# Covering a Helical Face: Lessons from an ANTAR Domain Binder

## The surface to be covered

Picture a broad, helical face with a nonpolar middle, a few polar side chains along it and a positive charge near one edge. It belongs to an ANTAR domain-containing protein from Myxococcia, and a small helical binder of 87 residues lies across it. Every structure here is a computer model, and every verdict on binding comes from a computed estimate of the interface, not from an experiment.

Target: MGASFESEPGRAGLSAGAGNEDGTPARAAGTASRPDYDRDLGVIEAITIVTRSCPNGGAIAVARQALEAIKTGGPEVLRQQAYFVLIAIRGWRGERARQVHRSLSRYLGLESDD

Starting binder: NIMFKMIRINYNRVKIILKKAEEDPEIPKKHVRIFAILAKQLRKKYLLAEEAEKKGDDKKIAKLSKQFSKILEKFVARAKIIILENQ

The two are predicted to dock like this:
């Protein structure tokens, strides 16, 4: 489902602004199939997306090890792991990469103008 | 020992990040050199922690974990500088 929409976290999808759809079938909440590259991701969600979407094996390895480190050390290590992932994905381009980079940068307080 | 496991995970990642930094022409060589110096210091602590883990010396692992963490924070601070310079 490639429709361009705003999403809400873990809830029913947002309507497209251009649509006037009455009779939209009810859908189970919590399952979104529409990427919303403007939504900020949680830190763990962003790192997970790196493991699934980034084409660079080194970046994938850093992200997988970051998830393991968080599981082992708890939330105290999140900032440290986010920095490592940001360095590892420097060459990754595209809408997903931009979303991940923005989400991690905002978490770290490093946000530049977007 | 959880502290040793964290040391190992983080050191493995430092190695990957150093390699990526060495291969990235957009990262100034001065930052790569600092990464390399810190990685050598982290390796020394990792190897000592590995030996302490084999001996079951949990007190030594705890001391090494603190020392490793201080050096790791310097590595992270350098990573932050690199990120900010490319904004």
């Amino acid at each position: 489902m490639g429709a361009s929409f705003e999403s809400e976290p873990g809830r029913a999808g947002l309507s497209a602004g251009a649509g006037n759809e009455d009779g939209t079938p009810a859908r189970a909440a919590g399952t979104a199939s529409r990427p919303d590259y403007d939504r900020d991701l949680g830190v763990i969600e962003a790192i997970t997306i790196v493991t699934r979407s980034c084409p660079n094996g080194g970046a994938i390895a850093v992200a997988r090890q970051a998830l393991e480190a968080i599981k082992t050390g708890g939330p105290e290590v999140l900032r440290q792991q986010a920095y490592f992932v940001l360095i590892a994905i420097r060459g990754w381009r595209g809408e997903r990469a931009r979303q991940v980079h923005r989400s991690l940068s905002r978490y770290l307080g490093l946000e530049s103008d977007d | 020992n959880i502290m040793f496991k964290m040391i190992r995970i983080n050191y493995n990642r430092v190695k990957i990040i150093l390699k990526k930094a060495e291969e990235d022409p957009e990262i100034p060589k001065k930052h790569v050199r600092i990464f390399a110096i810190l990685a050598k210091q982290l390796r020394k602590k990792y190897l000592l922690a590995e030996e302490a883990e084999k001996k079951g010396d949990d007190k030594k692992i705890a001391k090494l974990s603190k020392q490793f963490s201080k050096i790791l924070e310097k590595f992270v601070a350098r990573a932050k500088i690199i990120i900010l310079e490319n904004q």

On the target, Gly58, Val62, Gln65 and Ala69 line one stretch, Gln80, Gln81, Tyr83, Phe84 and Ile87 another, and Arg90 and Leu110 sit toward the edges. The binder meets them mainly with its helix 1 and helix 3, while the loop after helix 1 reaches Arg90. The starting binder is the first working design, and each new design is compared with the working design of the moment.

## Helix 1 and its partner, helix 3

What if two aromatic rings arrive together, through the changes isoleucine 9 to tyrosine on helix 1 and lysine 80 to tryptophan on helix 3?

Result: Predicted binding is much weaker, so the working design stays as it is. The binder's Ile9 had lain against the target's Gln65, Glu68 and Ala69, and its Lys80 against Tyr83 and Leu110. The model cannot settle where either new side chain goes. The added bulk may fit poorly, but this pair cannot show which change costs more.

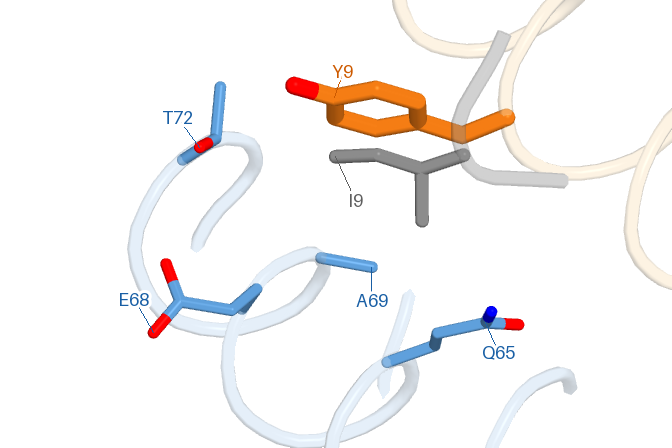
The change isoleucine 9 to tyrosine, with the old side chain in gray, the new one in orange and the target's Gln65, Glu68, Ala69 and Thr72 in blue. These views use one predicted model apiece and draw its polar contacts as dashes; the text follows the consensus of the predictions, so the two can differ.

Does the branching of a nonpolar side chain matter in the middle of helix 1? The change is isoleucine 17 to leucine.

Result: Predicted binding is essentially unchanged, and isoleucine is kept. Ile17 rests on the target's Phe84 and Ile87; Leu17 holds both and also touches Ala88. The two side chains are alike in size and polarity, which probably explains the tie.

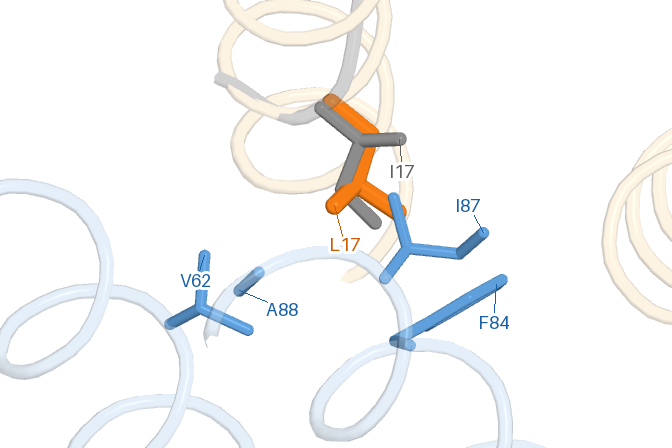
The change isoleucine 17 to leucine, near the target's Val62, Phe84, Ile87 and Ala88.

Would a ring serve better on helix 3? The change is isoleucine 82 to phenylalanine.

Result: This change is expected to hurt, and it is not carried forward. Ile82 packs against the target's Ile87, whereas the model gives Phe82 no dependable position. The larger, flat ring may not suit the space that isoleucine fills.

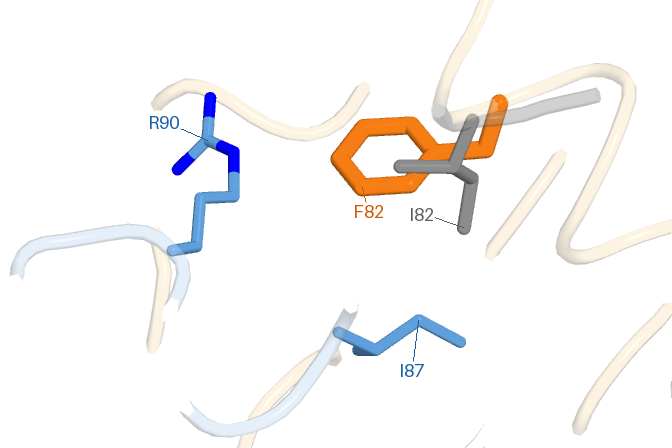
The change isoleucine 82 to phenylalanine, near the target's Ile87 and Arg90.

Can helix 1 trade polar side chains for less polar ones? Two changes come together: asparagine 10 to leucine and lysine 20 to tyrosine.

Result: Predicted binding stays about level, so the working design stands. Asn10 gives up hydrogen bonds to the target's Gln80 and Gln81, and Leu10 packs on Val77 instead. Lys20 had hydrogen bonds to Asn56 and to the backbone of Ala88; Tyr20 keeps only the packing on Gly58 and Ala88. Nearby, the binder's Arg13 loses its hydrogen bond to Gln81, and both Arg13 and Ile16 lose touch with Val62. New nonpolar contact may offset the lost hydrogen bonds, but the two changes are not separated.

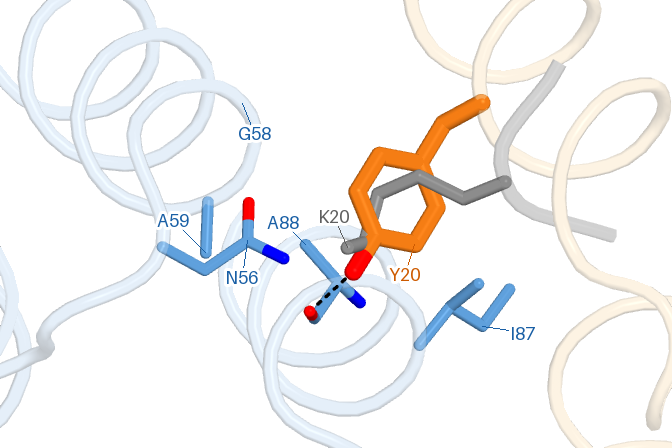
The change lysine 20 to tyrosine, near the target's Asn56, Gly58, Ala59, Ile87 and Ala88.

## The ends and the middle of the two helices

What if helix 1 loses a charge while helix 3 gains one? The changes are lysine 20 to leucine and valine 76 to glutamate.

Result: The pair is predicted to boost binding greatly, and both changes enter the working design. Leu20 drops the hydrogen bonds of Lys20 but still packs on the target's Gly58 and Ala88. Glu76 keeps Val76's contacts with Tyr83 and Phe84, and adds packing and a hydrogen bond to Gln80. The binder's Glu26 also gains a salt bridge with Arg90. A polar side chain facing Gln80 is a plausible reason, though for now the credit is shared.

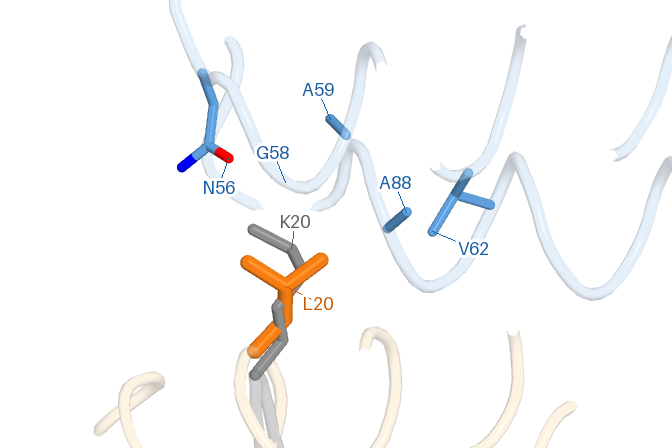
The change lysine 20 to leucine, near the target's Asn56, Gly58, Ala59, Val62 and Ala88.

Can a small residue on helix 3 be enlarged? The change is alanine 79 to leucine.

Result: The new design is expected to be a much weaker binder, and alanine stays. Ala79 only grazes the target's Ile87, and the model cannot place Leu79 with confidence. Perhaps there is little room here for a larger side chain.

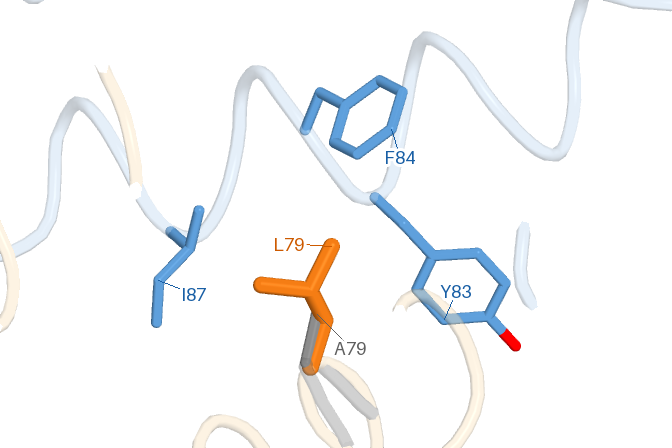
The change alanine 79 to leucine, near the target's Tyr83, Phe84 and Ile87.

How do a polar swap and an aromatic one fare together? The changes are isoleucine 16 to glutamine on helix 1 and leucine 84 to phenylalanine on helix 3.

Result: Predicted binding is greatly reduced, and neither change is kept. Ile16 packs on the target's Gly58 and Val62, and Leu84 lightly meets Leu110. Neither replacement has a clear position in the model. Polar Gln16 may suit its nonpolar surroundings poorly, but the blame cannot be divided.

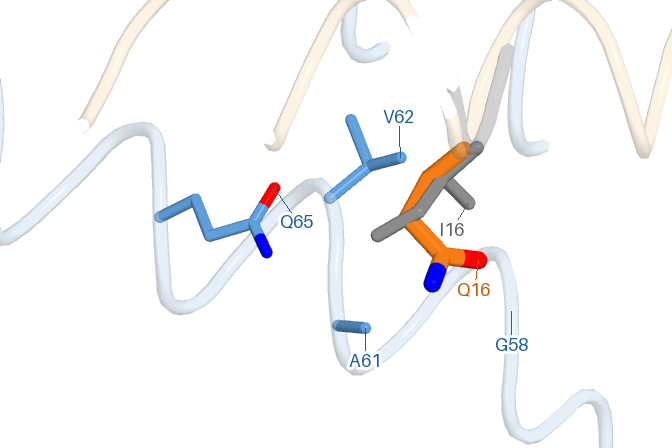
The change isoleucine 16 to glutamine, near the target's Gly58, Ala61, Val62 and Gln65.

What does tryptophan do at position 80 on its own? The single change is lysine 80 to tryptophan.

Result: It is predicted to diminish binding severely, so lysine remains. Lys80 lies along the target's Tyr83, and Trp80 again has no settled place. Tryptophan here is enough to do harm by itself, perhaps through its bulk, while the part played by tyrosine 9 in the first pair stays open.

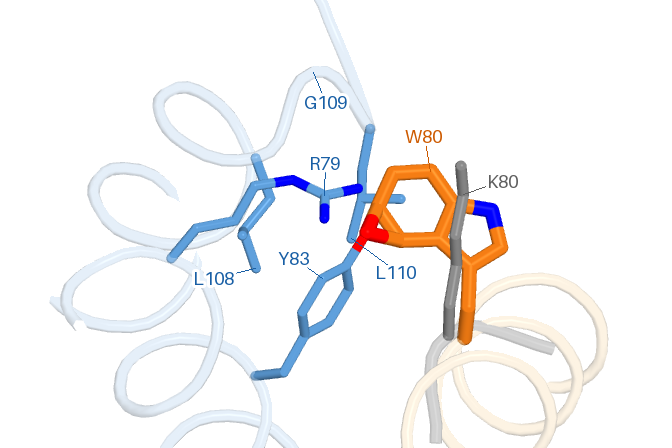
The change lysine 80 to tryptophan, near the target's Arg79, Tyr83, Leu108, Gly109 and Leu110.

Does more nonpolar surface on both helices help? The changes are arginine 13 to phenylalanine and alanine 79 to isoleucine.

Result: Predicted binding is far weaker, and the working design is untouched. Phe13 keeps Arg13's packing on the target's Val62, Gln65 and Phe84 and adds Ala66 and Gln81, but loses the hydrogen bond to Gln81. Ile79 now packs on Tyr83, Phe84 and Ile87. Elsewhere the binder's Ile83 gains Leu110, while Ile9 loses Gln65, Ile16 loses Gly58 and Phe75 loses Phe84. The lost hydrogen bond and the disturbed neighbors may outweigh the added contact; the pair leaves their shares unknown.

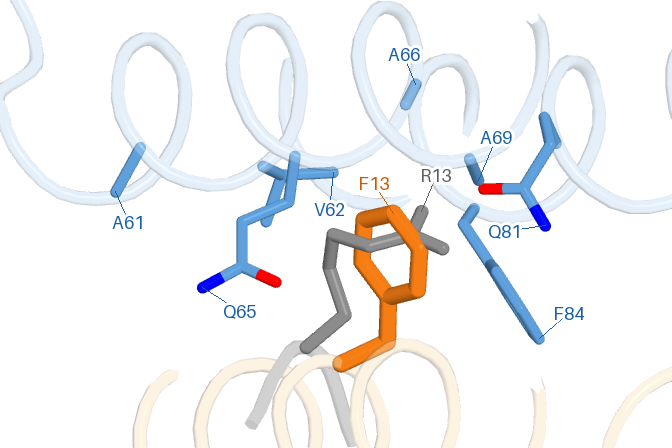
The change arginine 13 to phenylalanine, near the target's Ala61, Val62, Gln65, Ala66, Ala69, Gln81 and Phe84.

## Helix 3 beside Gln80, Tyr83 and Phe84

What does glutamate 76 contribute by itself? The change glutamate 76 to valine restores the original residue, with Leu20 still in place.

Result: The design is expected to be a far weaker binder, and glutamate is retained. Val76 still packs on the target's Tyr83 and Phe84, but the hydrogen bond and packing to Gln80 are gone. So glutamate 76 matters greatly to the prediction, probably through that polar contact. Leucine 20 has not been tested alone.

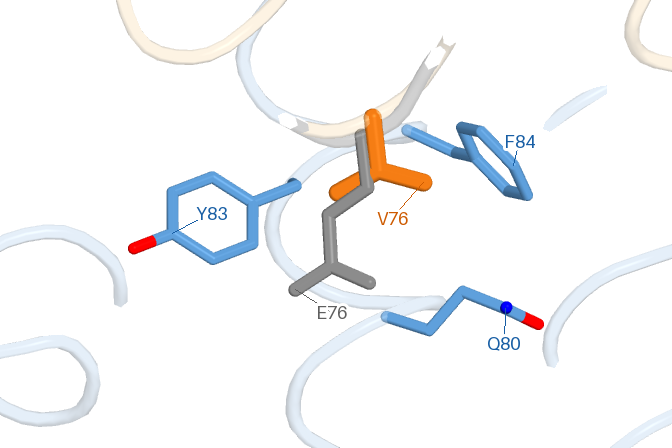
The change glutamate 76 to valine, near the target's Gln80, Tyr83 and Phe84.

Could a large ring do the job of glutamate? The change is glutamate 76 to phenylalanine.

Result: Again a large loss in predicted binding, and again glutamate stays. Phe76 packs on the same three target residues, Gln80, Tyr83 and Phe84, but cannot replace the side-chain hydrogen bond. Three gains elsewhere do not rescue it: the binder's Asn10 bonds to Gln80, Val14 meets Phe84 and Ile83 meets Leu110. Polarity seems to count for more than packing at this position.

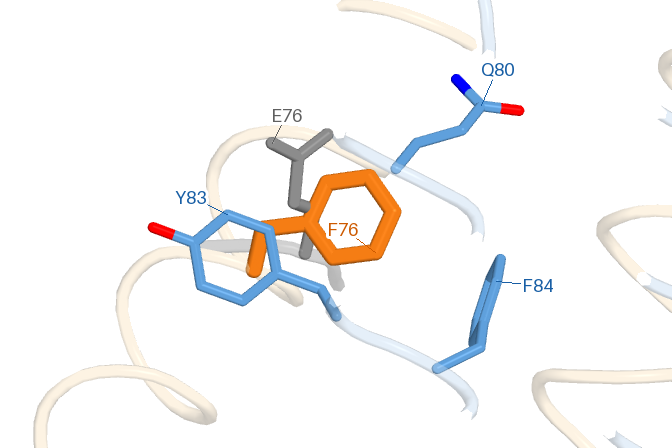
The change glutamate 76 to phenylalanine, near the target's Gln80, Tyr83 and Phe84.

Is a polar side chain welcome further along the helix? The change is isoleucine 83 to asparagine.

Result: Predicted binding is much reduced, so isoleucine is kept. The binder's Ile83 packs on the target's Tyr83 and Leu86, while Asn83 finds no reliable place. A polar side chain is probably a poor match for this largely nonpolar patch.

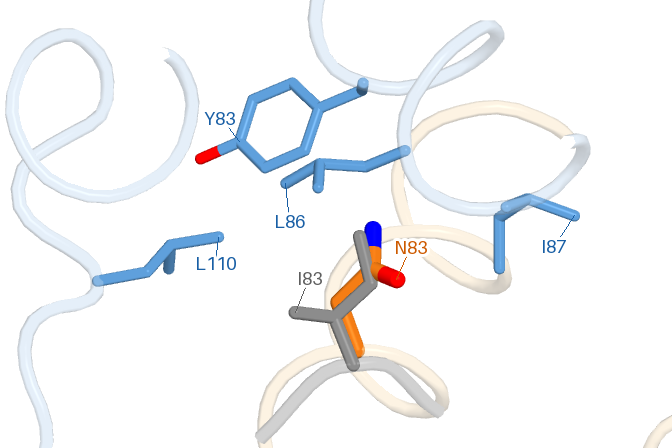
The change isoleucine 83 to asparagine, near the target's Tyr83, Leu86, Ile87 and Leu110.

## From the loop at Arg90 to helix 3 at Gln80

Are two of the binder's negative charges needed? The changes are glutamate 26 to methionine in the loop and glutamate 73 to serine on helix 3.

Result: Predicted binding is unchanged overall, and both glutamates remain. Glu26 loses its salt bridge with the target's Arg90, which Met26 only brushes. Glu73 had no steady contact, and Ser73 makes a faint one with Gln80. The binder's Leu20 also loses Gly58. The contacts do not explain why losing a salt bridge costs nothing here, and opposing effects could be hidden in the pair.

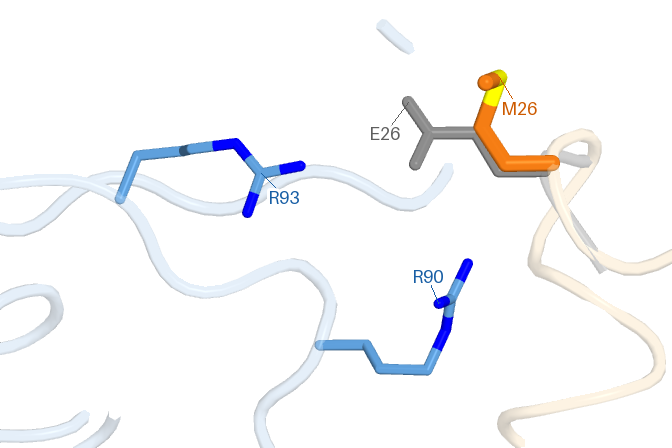
The change glutamate 26 to methionine, near the target's Arg90 and Arg93.

What if the charge at position 73 stays but the side chain shortens? The change is glutamate 73 to aspartate.

Result: Predicted binding is improved, and aspartate joins the working design. Where Glu73 had no steady partner, Asp73 forms a hydrogen bond to the target's Gln80, a likely reason for the gain. The binder's Lys5 also comes to pack on Glu68, while Leu20 gives up Gly58.

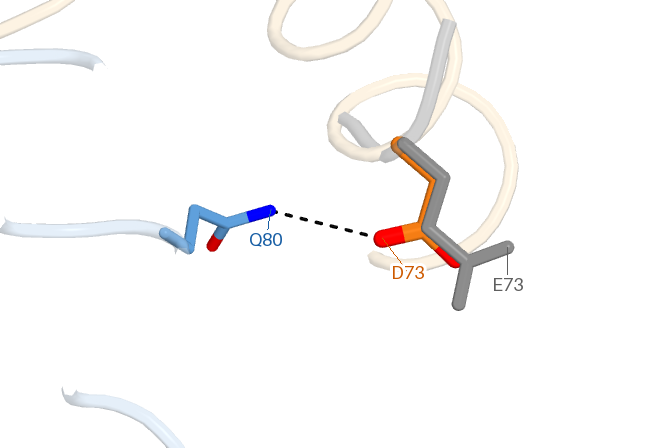
The change glutamate 73 to aspartate, near the target's Gln80.

Does the same shortening work in the loop, alongside a larger side chain on helix 3? The changes are glutamate 26 to aspartate and alanine 79 to leucine.

Result: The pair is expected to hurt badly, and neither change is adopted. Asp26 merely skims the target's Arg90, without the salt bridge. Leu79 does pack on Tyr83, Phe84 and Ile87, yet Asp73 loses its hydrogen bond to Gln80 and Glu76 its contact with Phe84. The binder's Asn10 gains a hydrogen bond to Gln81. Leucine 79 was also harmful alone, so its bulk probably contributes; the share of aspartate 26 is unknown.

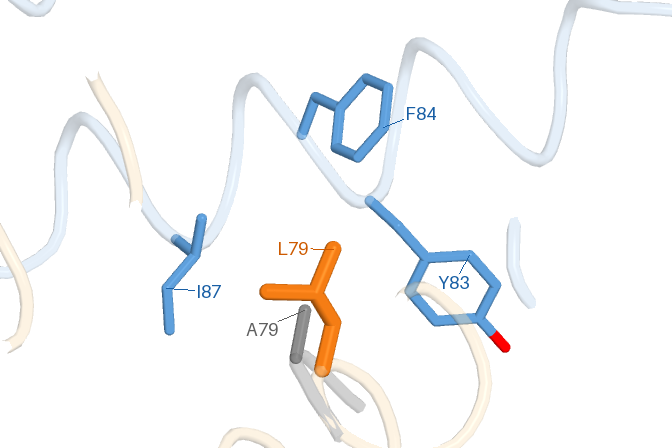
The change alanine 79 to leucine, tested with a second change, near the target's Tyr83, Phe84 and Ile87.

## Around Gln65 and Gln81, and out to the helix end

Can position 13 stay polar without its charge? The changes are arginine 13 to glutamine on helix 1 and lysine 29 to glutamate on helix 2.

Result: The design is expected to be a stronger binder, and both changes are carried forward. Arg13 packed on the target's Val62, Gln65 and Phe84 and bonded to Gln81, with a backbone hydrogen bond to Gln65. The side chain of Gln13 keeps the bond to Gln81, adds one to the backbone of Val62 and packs on Gln65. Position 29 has no steady target contact before or after. Elsewhere, the binder's Ile17 gains Val62, Met6 loses Gly73 and Glu76 loses Phe84. The new hydrogen bond may help, but the credit belongs to the pair.

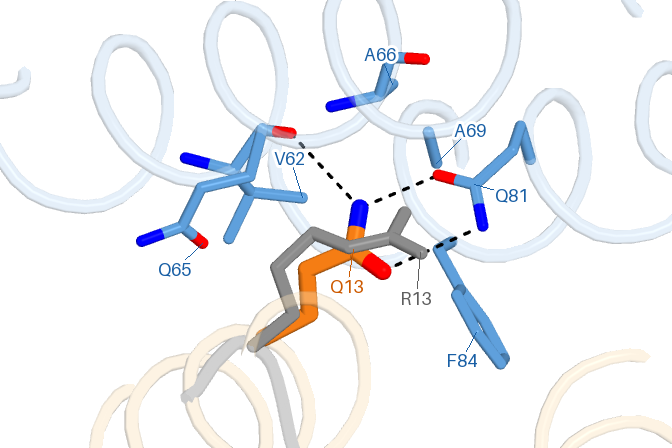
The change arginine 13 to glutamine, near the target's Val62, Gln65, Ala66, Ala69, Gln81 and Phe84.

Would a ring now do better at position 13? The change is glutamine 13 to phenylalanine.

Result: Predicted binding is far weaker, and glutamine stays. Phe13 packs broadly on the target's Val62, Gln65, Ala66, Gln81 and Phe84, but both side-chain hydrogen bonds vanish, which is the likely cost. Around it, the binder's Met6 regains Gly73, Asn10 bonds to Gln81 and Leu20 regains Gly58, while Lys5 loses Glu68 and Ile17 loses Val62 and Ile87.

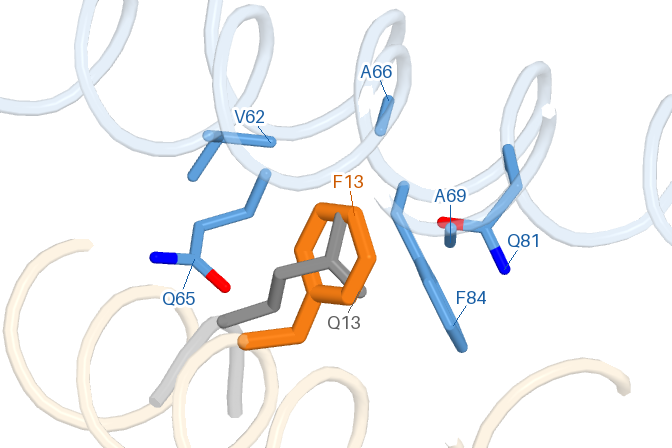
The change glutamine 13 to phenylalanine, near the target's Val62, Gln65, Ala66, Ala69, Gln81 and Phe84.

Can the far end of helix 3 take a nonpolar residue? The change is asparagine 86 to leucine.

Result: Predicted binding holds about steady, and asparagine remains. Asn86 just reaches the target's Arg90, and Leu86 packs on it properly. The binder's Gln87 also gains a hydrogen bond to the backbone of Leu110, but Ile27 and Ile82 both lose Arg90. The gains and losses may simply cancel.

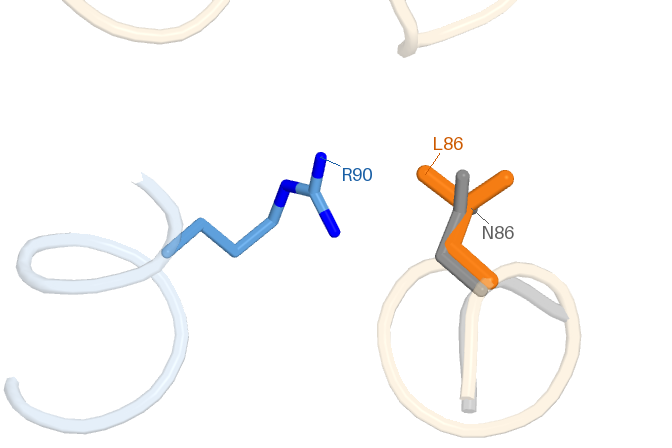
The change asparagine 86 to leucine, near the target's Arg90.

## The finished complex

The best design overall is the working design that carries glutamine 13, leucine 20, glutamate 29, aspartate 73 and glutamate 76. It is predicted to bind far more strongly than the starting binder.

Final binder: NIMFKMIRINYNQVKIILKLAEEDPEIPEKHVRIFAILAKQLRKKYLLAEEAEKKGDDKKIAKLSKQFSKILDKFEARAKIIILENQ

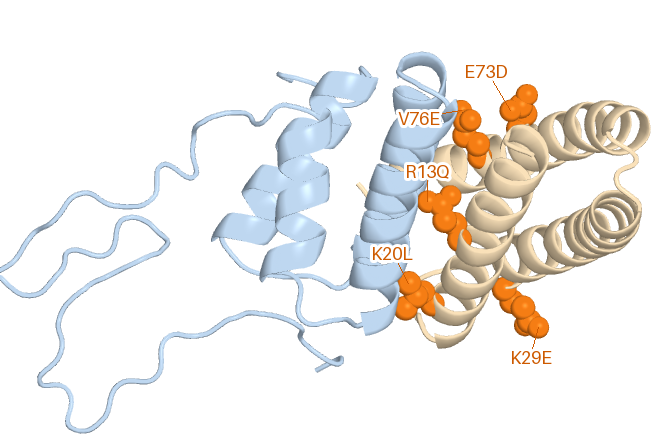
The whole final complex, with the target in pale blue, the binder in pale orange and the side chains that differ from the start as orange spheres.

## What this target wants from a binder

The predictions favor a nonpolar core with polar side chains at chosen points. On helix 1, Ile16 and Ile17 cover the stretch from Gly58 and Val62 to Phe84 and Ile87 of the target; leucine is tolerated at 17. On helix 3, isoleucine is favored at 82 over phenylalanine and at 83 over asparagine. Glutamine at 16 looks unwise, though it was tested only alongside another change.

Near the target's Gln80 and Gln81, the predictions favor side chains that can form hydrogen bonds: glutamate at 76, aspartate at 73 and glutamine at 13, the last with credit shared with glutamate 29. Phenylalanine packs widely at 13 and 76, yet is predicted to hurt at both. Contact area alone is a poor guide.

Keep position 79 small, since every larger residue tried there comes with a large predicted loss, and avoid tryptophan at 80. Leucine 20 belongs to a successful pair, but its own worth is unproven. At the target's Arg90, Asp24 offers a salt bridge in the final model, while the need for glutamate at 26 remains unclear.